Substitutions in a minibinder against a Legionella DUF1311 protein

The target is a DUF1311 domain-containing protein from Legionella, possibly just one domain of it.

Target sequence: MINMKLKATLIACLSVLTLSSYANSSENKEVILQQCHDLASTVASLVSSQAKKTCAEKLVIASLHIDTAADWIVEDVHSAAKQELDNAIYSLQYAELNSCNRYIQISHSKLEAQRIKSLL

Starting binder sequence: MREERRRIIALLSFIRTFRRIMRRMYKRAKKLMESSGGDGGLSKEDVQRMMQKSQRGQMEKLFRQKRLN

The predicted pose of the binder on its target:
């Protein structure tokens, strides 16, 4: 029975996980920033497939708000970042509900904006 | 007096940050308008509305939190 070596291994693994969590506060910011930039780029890429002018406008506006949210995250002003993401979510919801092309990707982008907001 | 000065300095720092971020948003919007030529008709008015919406929300929250009165 090797329970002493197993216990030492489990303790070491837990210690590594704990240290990773403690060290992740600034790394979480960088991950969130990358997620914002990726999302804004994805939303912007949907614009060219839009036939309706209002759909294109809402997607451009949403993309701009997401990039601006990233700027507020850089400055650690989370309340401003959340407001910008809300503005993006409202624009994406309009596009989602108004027969815009690529609506599945639009809906996914709205959910991703909500998920990023929840991390703030 | 020190506390009052600190509140003023903090407000000025936030306003500088806010102006910088709005300028970046405006530059991104101009780039999109230029590259599109016909980017679904994103208008100057839409950009102004977006900026006003962002400005109003941030300034309102700032005044509530900072209690600048």
């Amino acid at each position: 029975m090797i329970n002493m070596k197993l216990k030492a291994t489990l303790i070491a693994c837990l210690s590594v996980l704990t240290l990773s969590s403690y060290a992740n506060s600034s790394e979480n910011k960088e991950v969130i920033l990358q997620q914002c930039h990726d999302l804004a780029s994805t939303v912007a890429s949907l614009v060219s497939s839009q036939a309706k002018k209002t759909c294109a406008e809402k997607l451009v506006i949403a993309s701009l708000h997401i990039d601006t949210a990233a700027d507020w995250i850089v400055e650690d002003v989370h309340s401003a970042a959340k407001q910008e993401l809300d503005n993006a979510i409202y624009s994406l919801q309009y596009a989602e509900l108004n027969s815009c092309n690529r609506y599945i990707q639009i809906s996914h982008s709205k959910l991703e904006a909500q998920r990023i907001k929840s991390l703030l | 007096m020190r506390e009052e000065r600190r509140r003023i300095i903090a407000l000025l720092s936030f306003i500088r940050t806010f102006r910088r971020i709005m300028r970046r948003m405006y530059k991104r919007a101009k780039k999109l308008m230029e590259s599109s030529g016909g980017d679904g008709g994103l208008s100057k008015e839409d950009v102004q509305r977006m900026m006003q919406k962002s400005q109003r929300g941030q300034m309102e929250k700032l005044f509530r939190q900072k209690r600048l009165n």

All structures and the direction of every change in binding are computational predictions, and none is confirmed by measurement.

1. Q: The binder's Met22, in helix 1, only grazes the target's Thr68, Trp72 and Glu84. What does M22Y do? A: The variant scores level with the starting design and is not kept. Tyr22 packs against all three residues and hydrogen-bonds to Glu84, but these added contacts bring no predicted gain.

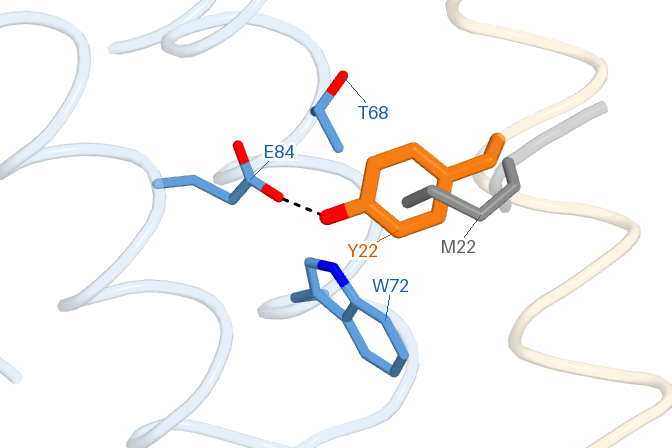
M22Y beside target Thr68, Trp72 and Glu84, with the old side chain in gray, the new one in orange and target residues in blue. Dashes in these pictures mark polar contacts in a single prediction; the description keeps to bonds found in a majority of the models.

2. Q: Ala29, in the binder's helix 1, rests against the target's Leu64. How does A29Y fare? A: It is computed to be strongly unfavorable and is dropped. The binder can no longer be placed reliably, probably because a tyrosine ring overfills a space suited to a methyl group.

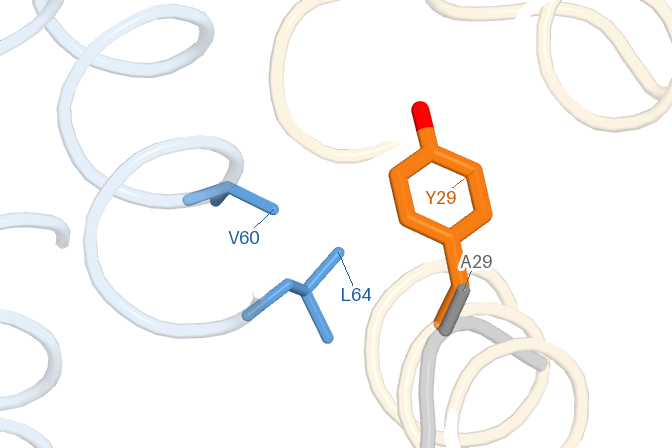
A29Y with target Val60 and Leu64.

3. Q: Met50, in the binder's helix 2, brushes the target's Ile61. What follows from M50N? A: The score is essentially unchanged, so methionine stays. Asn50 is just as loosely engaged. Binder Met51, Ser54 and Gln55 gain contacts while Met25 and Leu42 lose some, and these changes may cancel out.

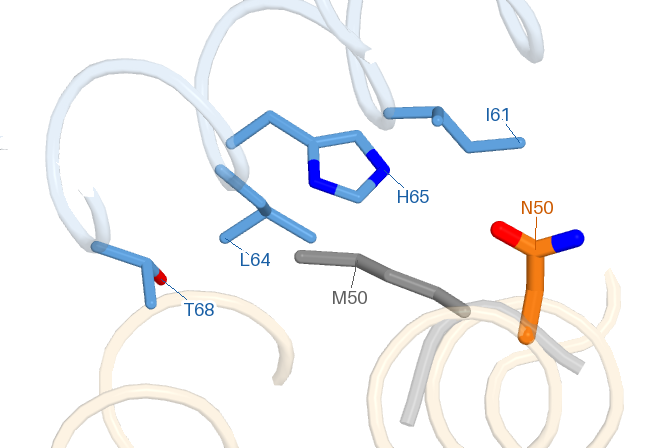
M50N with target Ile61, Leu64, His65 and Thr68.

4. Q: The binder's Arg28, in helix 1, lies against the target's Asp67 and forms a salt bridge with its Asp71. What is the effect of R28F? A: It is predicted to destabilize the complex severely and is discarded. No dependable binding arrangement emerges. Phenylalanine cannot form the salt bridge, and a nonpolar ring is probably a poor neighbor for two carboxylates.

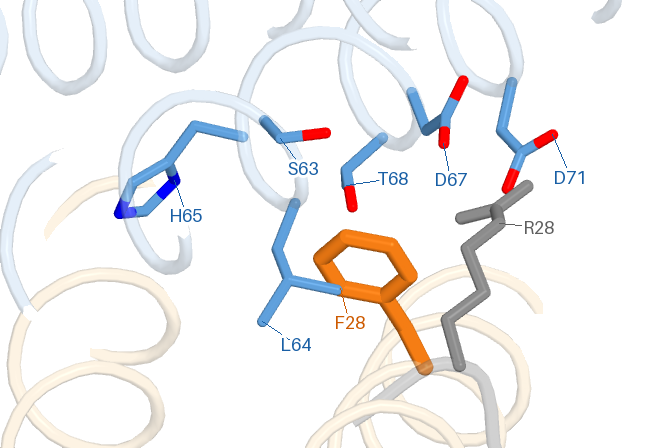
R28F with target Leu64, Asp67, Thr68 and Asp71.

5. Q: In the binder's helix 1, Arg20 and Arg28 form salt bridges with the target's Glu75 and Asp71, respectively. What happens with R20F and R28K together? A: The pair scores far below the starting design and is rejected. The binder's position becomes uncertain. Phe20 has no charge to offer Glu75, while Lys28 stays positive but lacks arginine's reach and broad hydrogen-bonding group. Either substitution, or both, could be responsible.

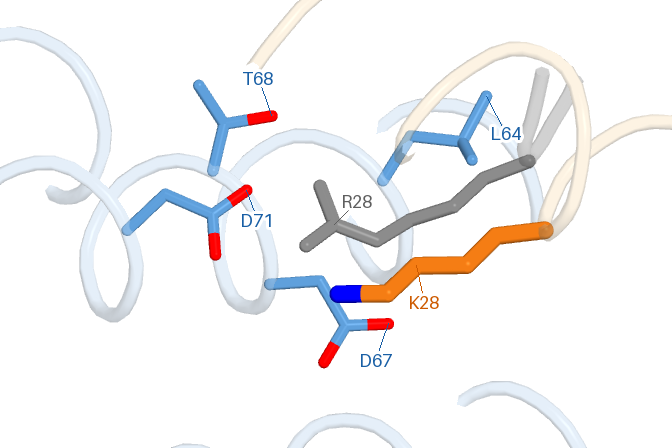
R28K with target Leu64, Asp67, Thr68 and Asp71.

6. Q: Binder Arg28 meets the target's Asp67 and Asp71, and Leu32, a turn further along, packs against the target's Val60. How do R28D and L32N fare together? A: The variant is far inferior by the score and is dropped. The model cannot settle on a placement. Asp28 would face like charges and Asn32 would weaken a hydrophobic contact, though their effects cannot be separated here.

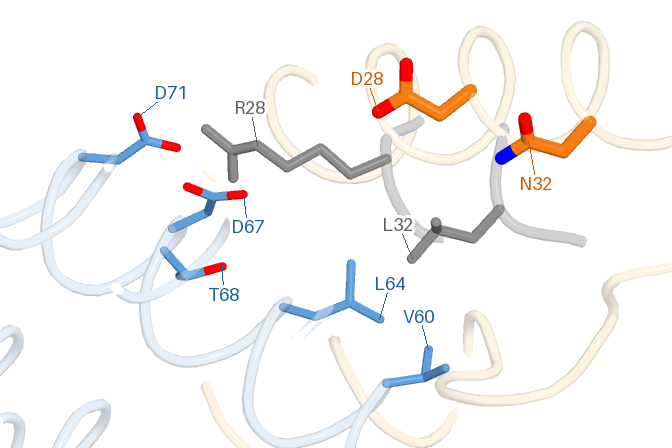
R28D and L32N with target Val60, Leu64, Asp67, Thr68 and Asp71.

7. Q: Met25, in the binder's helix 1, sits against the target's Thr68. What does M25L do? A: It is computed to be highly unfavorable, and methionine is retained. The complex has no well-defined geometry. Both residues are hydrophobic, so shape is the likelier cause: branched leucine may not fit where a slender, flexible chain does.

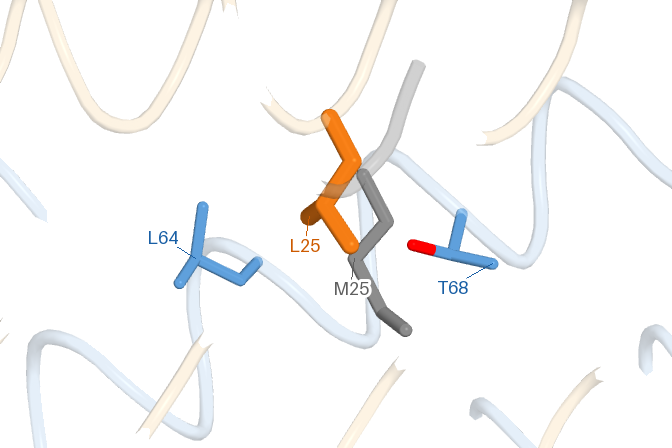
M25L with target Leu64 and Thr68.

8. Q: The binder's Ile21, in helix 1, packs against the target's Asp71 and Trp72. What comes of I21L? A: The variant scores far below the starting design and is set aside. Its docking is unreliable. Leucine is the same size as isoleucine but branches one carbon further out, which suggests that this site demands a close match in shape.

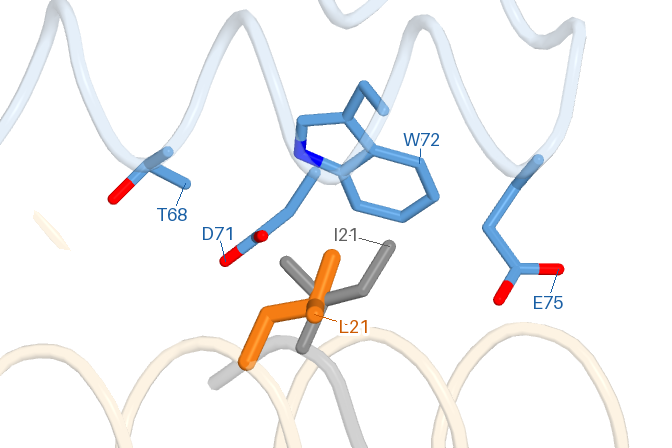
I21L with target Thr68, Asp71, Trp72 and Glu75.

9. Q: Gly41, in the loop between the binder's helices, makes glancing contact with the target's Lys53. How does G41S compare? A: It is computed to be neutral and is not adopted. Ser41 remains at the fringe, where a small side chain seems to matter little. Binder Met51 gains contact with target Ile61, while binder Leu42 leaves target Val60.

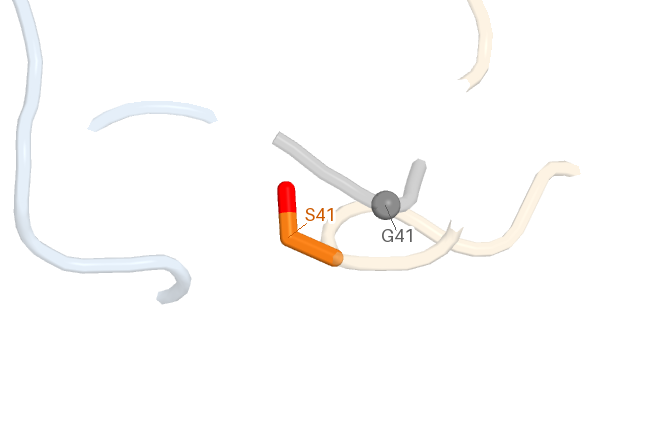
G41S, with no target residue close enough to be drawn.

10. Q: In the binder's helix 2, Met50 skims the target's Ile61, and Leu62 has no steady partner on the target. What do M50E and L62Q do together? A: They are predicted to stabilize the complex, and this variant becomes the best design so far. Glu50 packs against Ile61 and hydrogen-bonds to target His65, and binder Leu42 also reaches Ile61. Gln62 still makes no steady contact. Glutamate may help by reaching further than asparagine does in step 3, but neither substitution is tested alone.

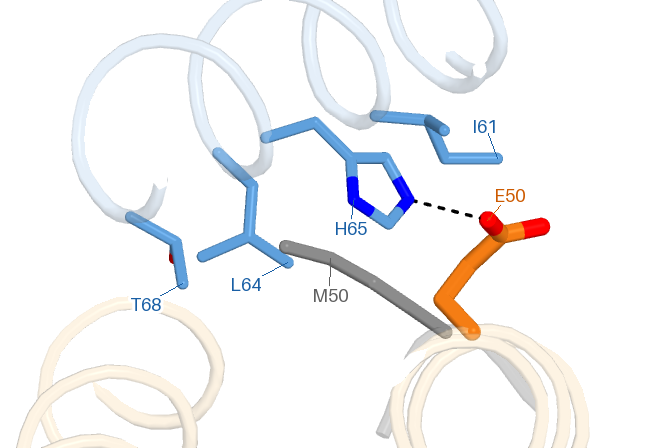
M50E with target Ile61, Leu64, His65 and Thr68.

11. Q: In the binder's helix 1, Thr17 touches the target's Glu75 and Leu32 touches its Val60. What results from T17E with L32A? A: The pair is computed to be strongly unfavorable and is not carried forward. No trustworthy placement is found. Glu17 could repel Glu75, and Ala32 may be too short to cover Val60. As in step 6, the loss of Leu32 comes with a second substitution, so its own cost is unknown.

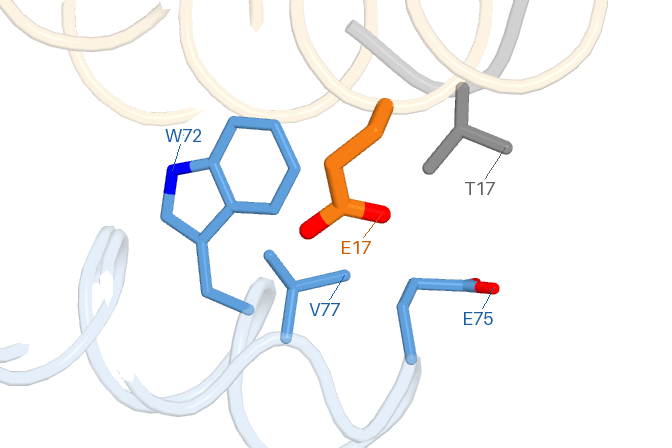
T17E with target Trp72, Glu75 and Val77.

12. Q: Binder Arg28 now packs against the target's Leu64 as well as Asp67, and still pairs with Asp71. How does R28Y fare? A: It scores far below the best design so far, so arginine stays. The model is again unsure where the binder sits. Tyrosine can donate a hydrogen bond, but that apparently cannot replace a positive charge beside these aspartates.

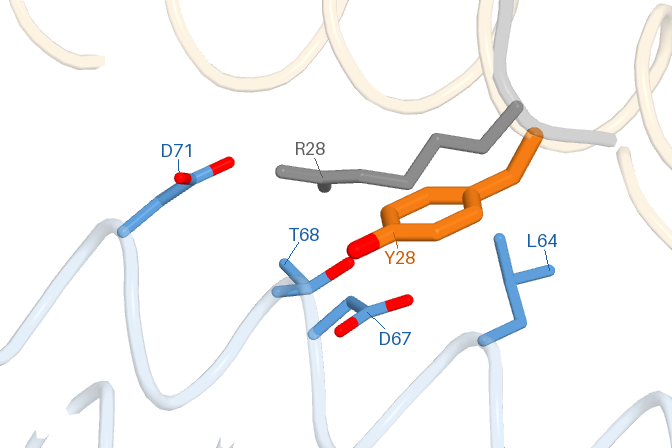
R28Y with target Leu64, Asp67, Thr68 and Asp71.

13. Q: Leu42, in the binder's loop, contacts the target's Glu57, Val60 and Ile61. What does L42I change? A: The score hardly moves, and leucine is kept. The binder shifts, and Ile42 lies against target Ala56 and Glu57. Binder Ser43, Val47 and Met51 gain contacts, while Glu50 and Ser54 lose hydrogen bonds to target His65 and Glu84, respectively. This region seems able to trade one set of contacts for another.

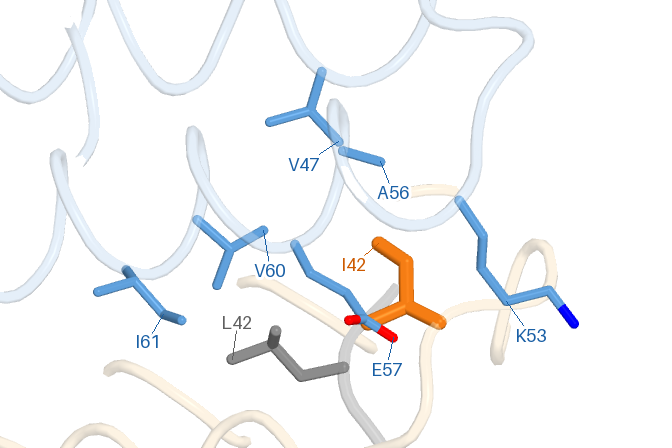
L42I with target Ala56, Glu57, Val60 and Ile61.

14. Q: The binder's Gln58, in helix 2, packs against the target's Ala80 and hydrogen-bonds to its Gln83. What is the effect of Q58L? A: The variant is superior by the score and becomes the best design so far. Leu58 gives up the hydrogen bond, keeps Ala80 and reaches target Trp72. Covering this nonpolar surface is probably worth more than the lost polar contact.

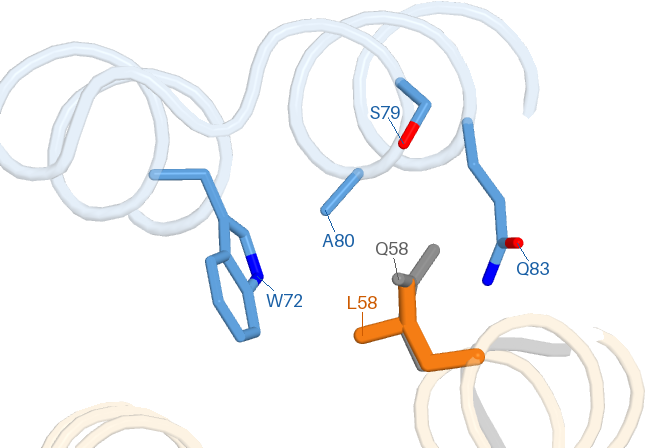
Q58L with target Trp72, Ser79, Ala80 and Gln83.

15. Q: Gly57, in the binder's helix 2, comes just within reach of the target's Gln83. What happens with G57Y? A: It is computed to be unfavorable and is dropped. Tyr57 packs against Gln83 and binder Leu32 gains target Leu64, but binder Met25 loses target Thr68. The ring may nudge the binder out of its fit, although the contacts give no clear explanation.

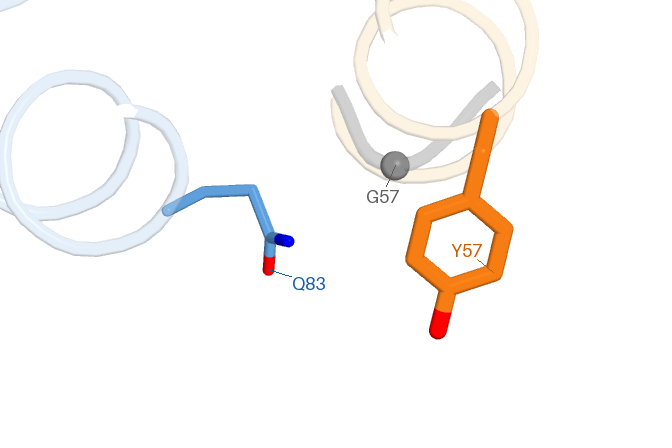
G57Y with target Gln83.

16. Q: Binder Arg28 lies against the target's Leu64 and Asp67 and forms its salt bridge with Asp71. How does R28H compare? A: It is predicted to destabilize the complex greatly and is rejected. His28 keeps only the Asp67 contact. Histidine is shorter and mostly uncharged at neutral pH, so, like phenylalanine and tyrosine, it probably fails to supply the charge this site favors.

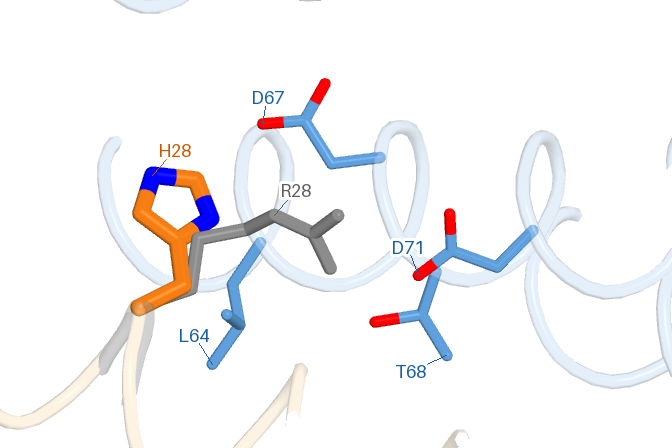
R28H with target Leu64, Asp67, Thr68 and Asp71.

17. Q: The binder's Arg64, in helix 2, has no lasting contact with the target. What does R64Q do? A: It scores on a par with the best design so far and is not kept. Gln64 also stays clear of the target, which likely explains why losing this charge matters so little.

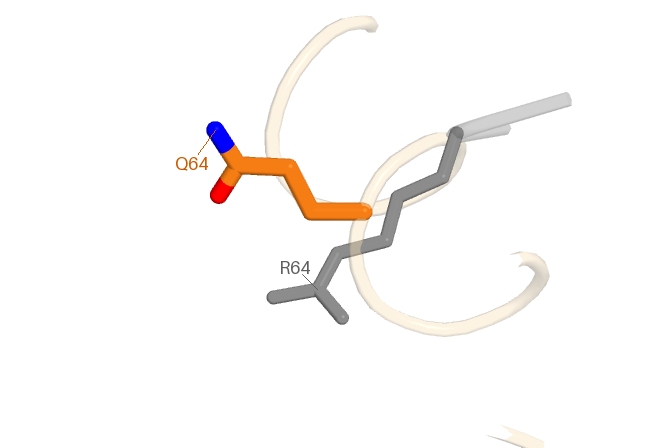
R64Q, with no target residue near enough to be shown.

18. Q: Ser54, in the binder's helix 2, makes a backbone hydrogen bond with the target's Gln83 and another hydrogen bond with its Glu84. How does S54D fare? A: It is computed to be favorable and is kept. Asp54 changes partners, hydrogen-bonding to target His65 and packing against His65 and Asn87. Binder Leu42 gains target Ala56, and binder Ser43 and Val47 engage target Glu57. Meanwhile binder Met25 leaves target Leu64 and Thr68, and Leu42 leaves target Ile61. A carboxylate is a good acceptor for histidine, which may explain the gain, though the wider rearrangement could contribute.

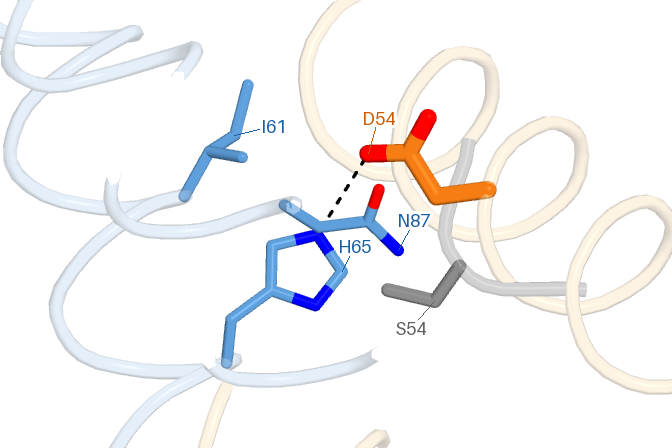
S54D with target Ile61, His65 and Asn87.

The best design overall carries M50E, S54D, Q58L and L62Q. It scores far above the starting design, and its interface is predicted with confidence.

Final binder sequence: MREERRRIIALLSFIRTFRRIMRRMYKRAKKLMESSGGDGGLSKEDVQREMQKDQRGLMEKQFRQKRLN

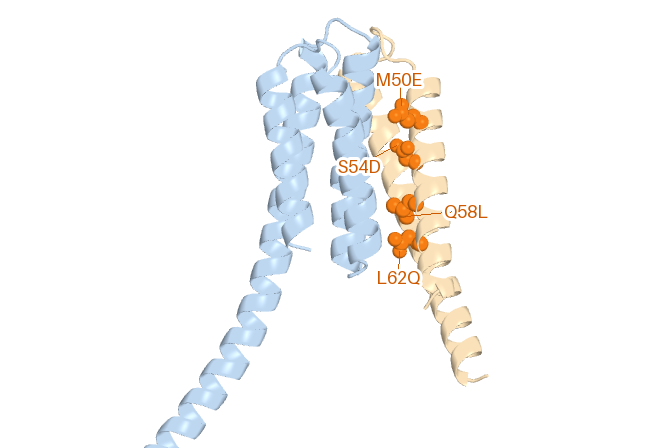
The whole final complex, with the target in pale blue, the binder in pale orange and the side chains that differ from the start as orange spheres.

For this target, the predictions favor a binder whose first helix sets positive charges against an acidic stretch. Binder Arg24 and Arg28 pair with target Asp71, and binder Arg20 with target Glu75. Arg28 has the strongest support, since every replacement tried, alone or in a pair, scores far lower. Binder Phe14, Thr17, Phe18 and Ile21 pack around target Trp72, while binder Ala29 and Leu32 meet target Leu64 and Val60. The predictions favor keeping the shapes here: isoleucine at 21, a small residue at 29 and methionine at 25, even though Met25 is not among the final contacts.

The loop and second helix appear more adaptable, and all the predicted gains come from helix 2. The favored binder residues are aspartate at 54 for target His65, leucine at 58 and, as a pair, glutamate at 50 with glutamine at 62. In the final model, binder Glu50 forms a salt bridge with target Lys58, and binder Met51 packs against target Ile61, Leu64 and His65. Binder Leu58 now lies against target Gln83 and Glu84, and binder Gln62 hydrogen-bonds to target Ser79 and Gln83.

The predictions argue against aromatic rings at binder positions 28, 29 and 57, and against leucine at 21 or 25. On the weaker evidence of paired substitutions, they also disfavor acidic residues at 17 or 28 and the loss of Arg20 or Leu32.